Designing a minibinder against Paramecium 2-phosphoglycerate kinase

An isoleucine projects from a helix of our target, 2-phosphoglycerate kinase from Paramecium, and the helices of a 69-residue minibinder gather around it. Every structure and outcome here is computed, with no affinity measurement behind it.

Target sequence: MMQEGNERKISTITKNDNVLDLVKIKVRLDEHFYIFSRFMISRMLTLSRIKKLDAIQIAKDIKKQLIDRNSLEINSNELEAIIFQTMNKFGYQNNIQKYQMVSNFYRHRTPMIIIIFGAPSIGKSLLANNLAERLNISNVLQTDIVEMVMRSINPEQFNYDGNEDFITKFKKNCRLIRRGVSTDISKCLSEGKAVIIEGSAAMPEYYLEAIDQQDPEDDQQQLQLIASFTQNEIKLKKPQRKDLLLFNQQKKLNTQFKIIFPQPDQDLEDDQQIQKHLKLCKDLDKIDQSHSMILGFLPILSRNDHLYNIENNTSKKIPKDQIEEKLNQFQSIQNELLKQRSKCILLPINLHNLEETLDTMHDIILQKILDQSI

Starting binder: MTRQELFEKMLELYENSEDEDNYEEAVYLLMEYVKENFDDYGSVTDEELYNYIYFTFGFLGRVIDQALQ

Predicted starting complex, target first:
Amino acid sequence: MMQEGNERKISTITKNDNVLDLVKIKVRLDEHFYIFSRFMISRMLTLSRIKKLDAIQIAKDIKKQLIDRNSLEINSNELEAIIFQTMNKFGYQNNIQKYQMVSNFYRHRTPMIIIIFGAPSIGKSLLANNLAERLNISNVLQTDIVEMVMRSINPEQFNYDGNEDFITKFKKNCRLIRRGVSTDISKCLSEGKAVIIEGSAAMPEYYLEAIDQQDPEDDQQQLQLIASFTQNEIKLKKPQRKDLLLFNQQKKLNTQFKIIFPQPDQDLEDDQQIQKHLKLCKDLDKIDQSHSMILGFLPILSRNDHLYNIENNTSKKIPKDQIEEKLNQFQSIQNELLKQRSKCILLPINLHNLEETLDTMHDIILQKILDQSI
Amino acid sequence: MTRQELFEKMLELYENSEDEDNYEEAVYLLMEYVKENFDDYGSVTDEELYNYIYFTFGFLGRVIDQALQ
Repeated sequence: MMQEGNERKISTITKNDNVLDLVKIKVRLDEHFYIFSRFMISRMLTLSRIKKLDAIQIAKDIKKQLIDRNSLEINSNELEAIIFQTMNKFGYQNNIQKYQMVSNFYRHRTPMIIIIFGAPSIGKSLLANNLAERLNISNVLQTDIVEMVMRSINPEQFNYDGNEDFITKFKKNCRLIRRGVSTDISKCLSEGKAVIIEGSAAMPEYYLEAIDQQDPEDDQQQLQLIASFTQNEIKLKKPQRKDLLLFNQQKKLNTQFKIIFPQPDQDLEDDQQIQKHLKLCKDLDKIDQSHSMILGFLPILSRNDHLYNIENNTSKKIPKDQIEEKLNQFQSIQNELLKQRSKCILLPINLHNLEETLDTMHDIILQKILDQSI
Repeated sequence: MTRQELFEKMLELYENSEDEDNYEEAVYLLMEYVKENFDDYGSVTDEELYNYIYFTFGFLGRVIDQALQ
């Protein structure tokens, strides 16, 4: 319902506003200037939890006020005053502090790395693409495509002993894929860029340090809750931030994540290009990550909902007689990922209310931005 | 065309990629190679593969370098 109404209203507003975009207004910030963008303002307002349609209208109202000033230039402080006055006019005075922190975060070009783990058919691509739109992130790395390309150009690297079990082979693949995205991660950290990484060929142990020390009693209770959710004994109609505390300790939600750089494998002599890259990553190991925003998510889904996703995959139709085997294989991957839950935030999914899941991810990210602004 | 000759052609196009036609041709050559040499993943559409190769900064160049080492 909201999506249909929002799309039509947004399209109508955008068409009527083309004349406003013809006037270019410089914003002076210290020794620099930039061109005012109502689209960037709108996205920062949305990130600050202002309703999307209101954010668009606030940004439009701000642009009209700037044009009415009859000046092609405004300093940053004057623009900020106009933004806050307009936010208050629309009833968002309580969001002003959030907007300031979000705006400051983007001005400092803070590195942002968000990783969405999960077995195949768990819904990672949908979450990643929607989150990227909410955060105005253009760079989404898909480990499945990285694997596809790497297997095509260097298939010998993916030939394993036929006697190794499936999970062992899978984890070896994930290690190779981690090397394939190392440059993108390094650039993000060094240049202050943003990236979302998603895909089935990603194991947390190759990306993130463990972020919590779990109390054994709480860990057992958490494992029981995960099992109950997986078997549909617990149902979450609208998973919210409070529901994360059922599956994640509060310490985990507050802890700063850190990227790890994989050590060189001394047995891989024919990986000369990989060795050169990993040597560069050793130098990047000295990068101070304390100001980088890094998060790992592991969506969790009941077995029945996982089966539903496999059966209803319109892009790859799995033969009916193979569905149970694929489900078991994918569940074994998910179980391996769950062994590494100390490295990521568990994210319970209800397939019928994915917007609440996206809101929860949004709120976690916003809280991390607010915490770093101090 | 041999694998080596194909990637050398991609490199020439990539080094002259200020012309977008050259960049796009290199992207299509890589796409064709990947589709011919990877037969297990029917779920990735041509559009998804094109967009990833074309828009992921530096990816095409890194793949070419890795293939030619």

That isoleucine is Ile153, and it shares a hydrophobic stretch of the target with Ile145, Met148 and Val149. All substitutions are in the binder, and each step alters the best design so far, called the reference.

Q: Phe7, in the binder's first helix, rests against target Ile153. What is the net effect of Phe7→Asn?

A: A large predicted loss, and the binder can no longer be placed reliably. A small polar amide probably cannot replace the ring's hydrophobic cover. The reference stays.

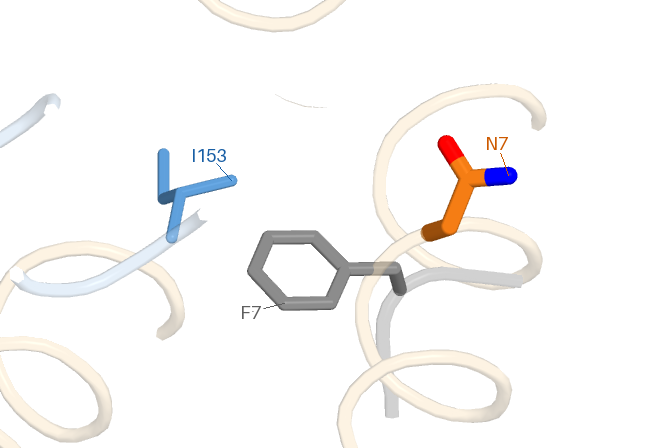
Phe7→Asn beside target Ile153, with the old side chain gray, the new one orange and the target blue. Only one of the repeated predictions is pictured each time, with dashes for its possible hydrogen bonds; some don't hold up in repeat predictions, and the text doesn't count them.

Q: Tyr52 lies against target Leu141, Gln142, Ile145 and Val146, while Arg62 touches target Thr183 and forms a salt bridge with Asp184. How does Tyr52→Gln with Arg62→Tyr rank against the reference?

A: The variant is predicted to bind far more strongly and becomes the reference. Gln52 hydrogen-bonds to the backbone of target Val140 and Gln142, and Tyr62 meets target Met150 and Ile153. Either substitution could account for the gain.

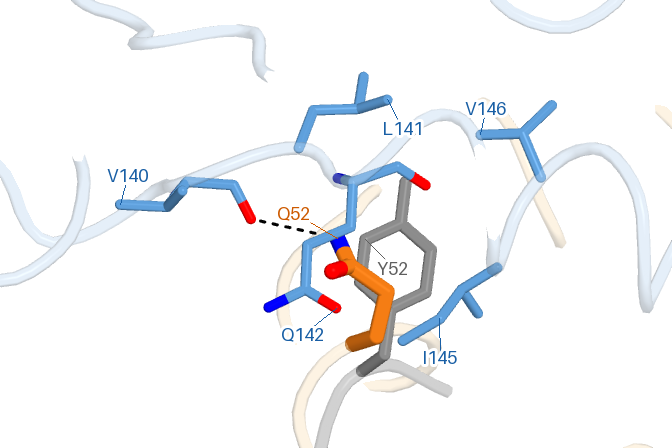
Tyr52→Gln with target Val140, Leu141, Gln142, Ile145 and Val146.

Q: Loop residue Phe38 contacts target Met148 and Arg151, and Tyr62 covers target Met150 and Ile153. What follows from Phe38→Ser with Tyr62→Glu?

A: Predicted binding becomes stronger, and we keep both. The binder shifts, Ser38 still touches target Met148, and Glu62 pairs with target Lys276. That salt bridge may help, though its effect cannot be separated from the other changes.

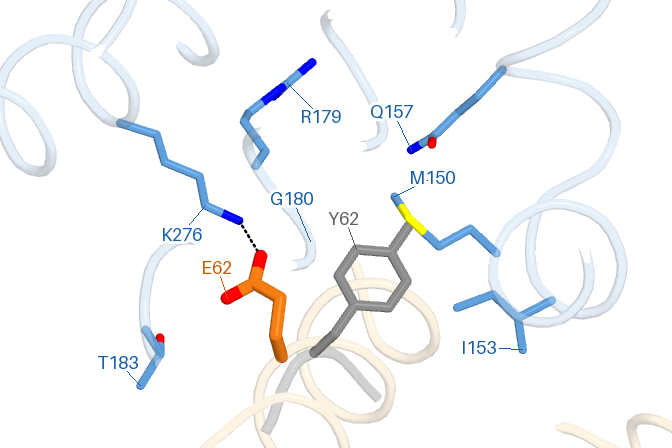
Tyr62→Glu with target residues including Met150, Ile153 and Lys276.

Q: Leu49 grazes target Ile145 and Val149, and Val63, in the fourth helix, sits on target Val149 and Ile153. Does Leu49→Asn with Val63→Leu weaken or strengthen the grip?

A: It greatly weakens the predicted grip, leaving no dependable placement, so we keep neither. Added polarity at 49 or a poorly fitting shape at 63 could be responsible.

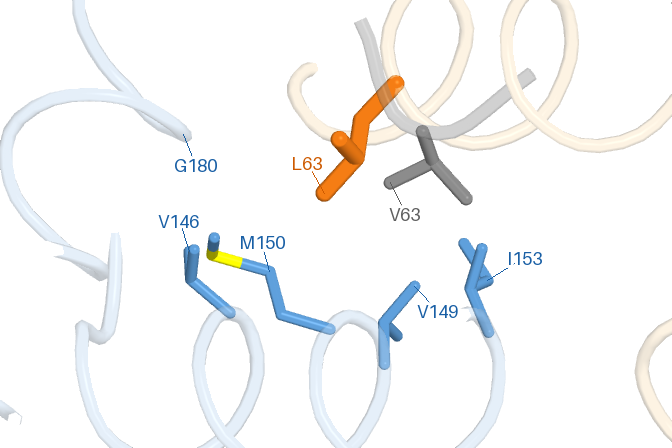
Val63→Leu with target Val146, Val149, Met150, Ile153 and Gly180.

Q: In the third helix, Glu48 and Leu49 both brush target Ile145, and Leu49 also skims target Val149. Should we expect improvement from Glu48→Met with Leu49→Met?

A: No, expect a decline, and the reference stands. Met49 settles against target Ile145 and polar contacts appear elsewhere, but Glu62 loses target Lys276, which may outweigh those gains.

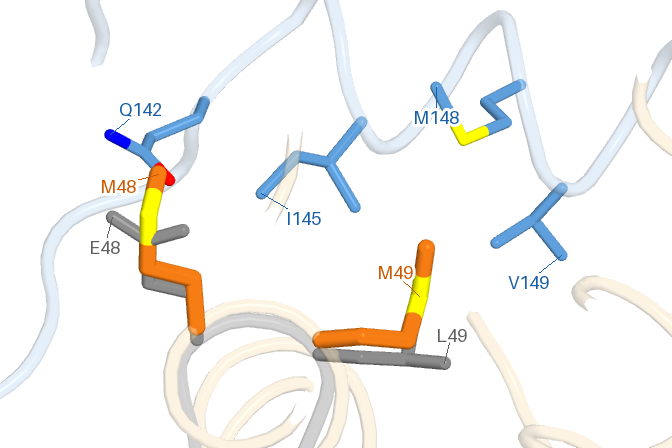
Glu48→Met and Leu49→Met with target Gln142, Ile145, Met148 and Val149.

Q: Loop residue Asp40 forms a salt bridge with target Lys316, while Phe55 hardly reaches target Ser138 and Asn139. What is the net effect of Asp40→Tyr with Phe55→Thr?

A: Essentially none is predicted, and neither is kept. Tyr40 leans on target Met148, perhaps offsetting the lost charge pair, while Thr55 stays marginal.

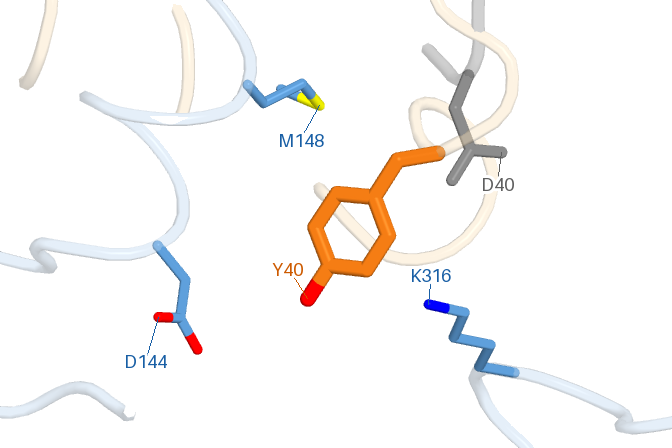
Asp40→Tyr with target Asp144, Met148 and Lys316.

Q: Loop residue Thr56 touches target Leu141, and Val63 fits against target Val149 and Ile153. Which binds more strongly, the reference or Thr56→Glu with Val63→Trp?

A: The reference, by a wide predicted margin, so it stays. The binder moves, Glu56 brings its negative charge near target Asp184, and Trp63 holds target Ile153 but loses Val149. Repulsion and excess bulk are both plausible causes.

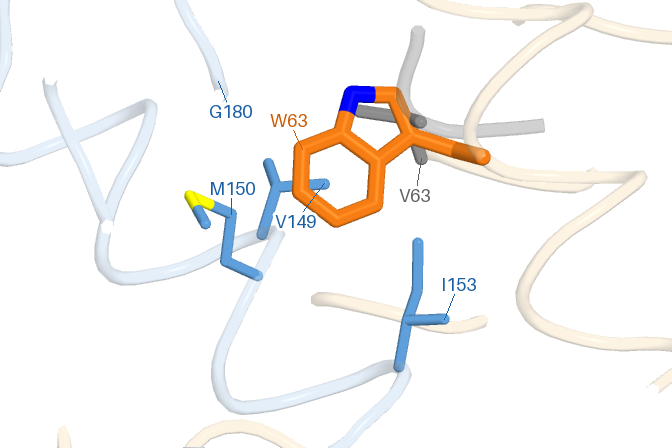
Val63→Trp with target Val149, Met150, Ile153 and Gly180.

Q: Leu30, in the second helix, contacts target Val149, and the backbone of Gly58 hydrogen-bonds to target Asp184. What consequence does Leu30→Ala with Gly58→Tyr have?

A: Modelled binding weakens, and both are dropped. Ala30 makes no lasting contact, Tyr58 lies across target Thr183, Asp184 and Lys187, and Glu62 loses its salt bridge. The shorter side chain may leave a gap, or the ring may crowd the interface.

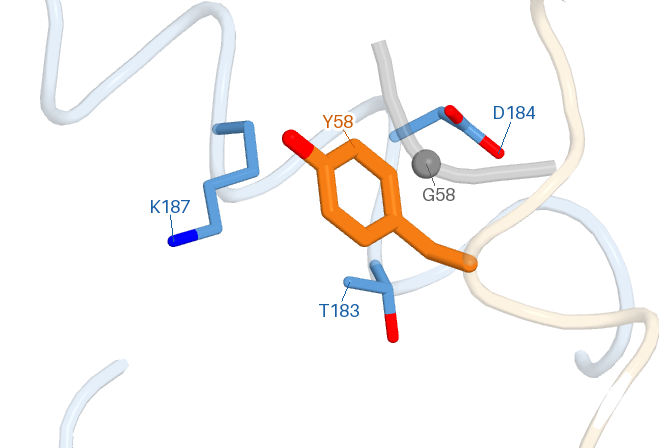
Gly58→Tyr with target Thr183, Asp184 and Lys187.

Q: Phe57 begins the fourth helix, touching target Asn139, Asp184, Lys187, Cys188 and Lys193, and its backbone hydrogen-bonds to Asp184 and Lys187. Does Phe57→Pro loosen or tighten the grip?

A: It tightens the predicted grip and is carried forward. Pro57 only grazes target Asp184, which binder Thr56 now contacts. The contacts alone do not explain the gain. Proline often suits the start of a helix and may steady this one.

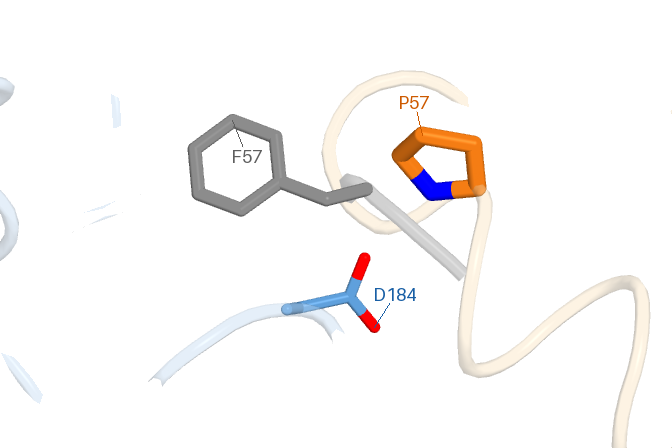
Phe57→Pro near target Asp184, with the old binder laid onto the new pose.

Q: Phe7 rests on target Ile153, and loop residue Tyr41 just reaches target Met148. Would Phe7→Met with Tyr41→Phe improve the binder?

A: No, expect no meaningful change, so the reference remains. Both contacts persist, and binder Ile53 now meets target Val149. Unlike asparagine, methionine seems to supply the nonpolar surface needed at 7.

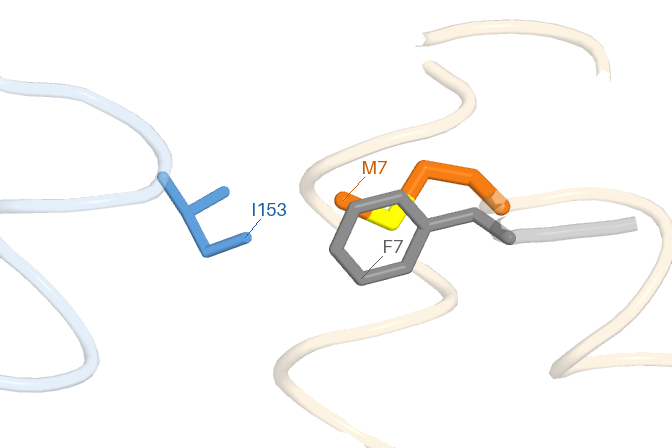
Phe7→Met beside target Ile153.

Q: Arg3 lies against target Ile153 and hydrogen-bonds to its backbone, while Ser38 now only brushes target Met148. What is the net effect of Arg3→Tyr with Ser38→Val?

A: No net effect is predicted, and neither is retained. Tyr3 loses the hydrogen bond, while Val38 engages target Met148 and Ser152. Loss and gain may cancel.

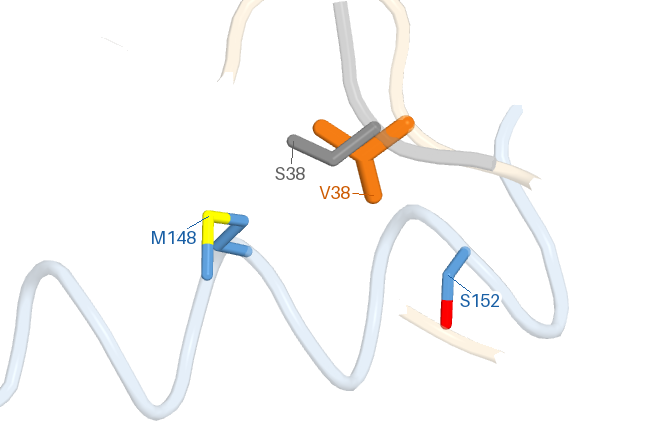
Ser38→Val with target Met148 and Ser152.

Q: Tyr33, in the second helix, contacts target Ile153, and Glu48 skims target Ile145. How does Tyr33→Phe with Glu48→Gln rank?

A: It looks equivalent in the prediction, and the reference holds. Phe33 touches target Ser152 and Ile153, and Gln48 remains peripheral, suggesting that neither the hydroxyl nor the charge matters much.

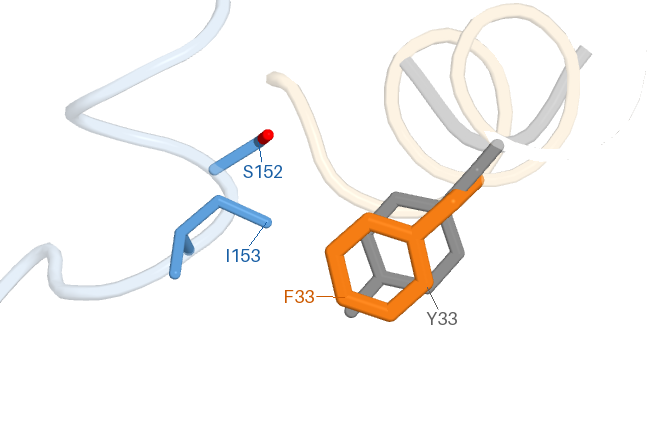
Tyr33→Phe with target Ser152 and Ile153.

Q: Tyr41 makes glancing contact with target Met148. What does Tyr41→Phe do alone?

A: Predicted binding is about the same, so tyrosine stays. Phe41 touches just as lightly, and the hydroxyl appears dispensable.

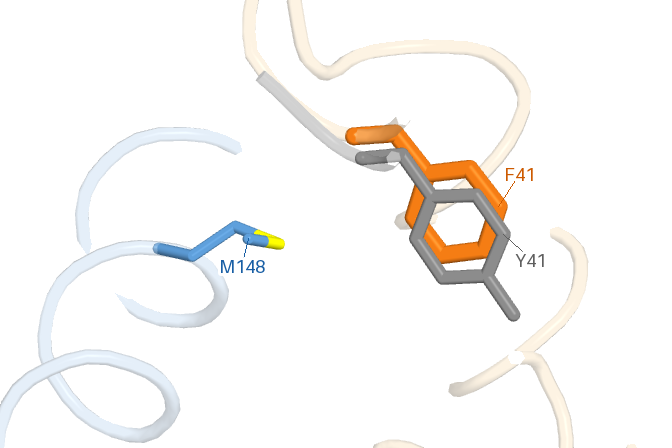
Tyr41→Phe beside target Met148.

Q: Val63 nestles against target Val149 and Ile153. Does Val63→Ile weaken or strengthen the grip?

A: Neither, by prediction, and valine stays. Ile63 keeps both contacts and adds target Met150. It branches next to the backbone as valine does, which may explain why it is tolerated.

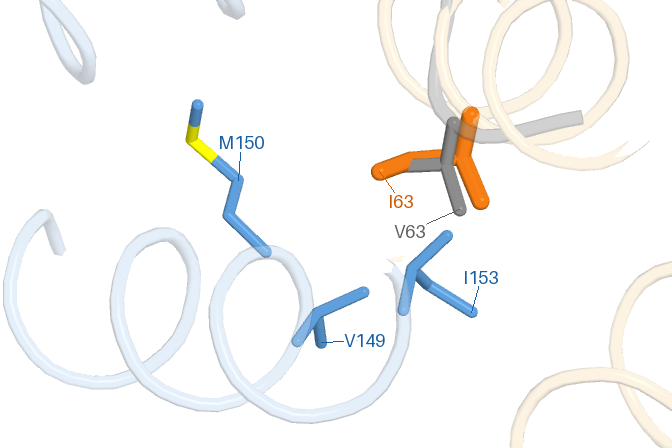
Val63→Ile with target Val149, Met150 and Ile153.

The best design carries Phe38→Ser, Tyr52→Gln, Phe57→Pro and Arg62→Glu, and is predicted to bind far better than the start.

Final binder: MTRQELFEKMLELYENSEDEDNYEEAVYLLMEYVKENSDDYGSVTDEELYNQIYFTPGFLGEVIDQALQ

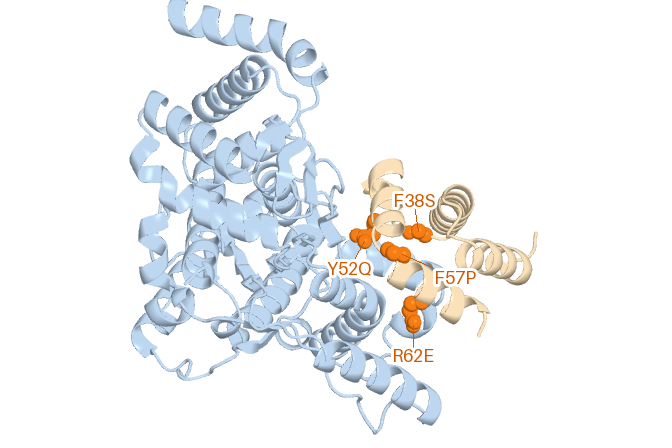
The final complex, with the target pale blue, the binder pale orange and side chains that differ from the start as orange spheres.

The predictions favor hydrophobic cover along the target helix from Ile145 to Ile153, supplied by binder Phe7, Leu30, Tyr33, Val34, Val44, Phe59 and Val63. Position 7 suits a sizeable nonpolar side chain, 33 an aromatic ring, and 63 valine or isoleucine.

Around that core, they favor proline at 57 and polar anchors: Arg3 and Gln52 bond to the target backbone, Asp40 pairs with target Lys316, and the backbones of Gly58 and Phe59 bond to target Asp184. Ser38 and Glu62 arrive together with a gain, though neither is a main contact in the final model.

The clearest thing to avoid is a small polar residue at 7. The paired substitutions also cast suspicion on an acid at 56, leucine or tryptophan at 63, a shortened side chain at 30, bulk at 58 and replacing Leu49, although none of these is tested alone.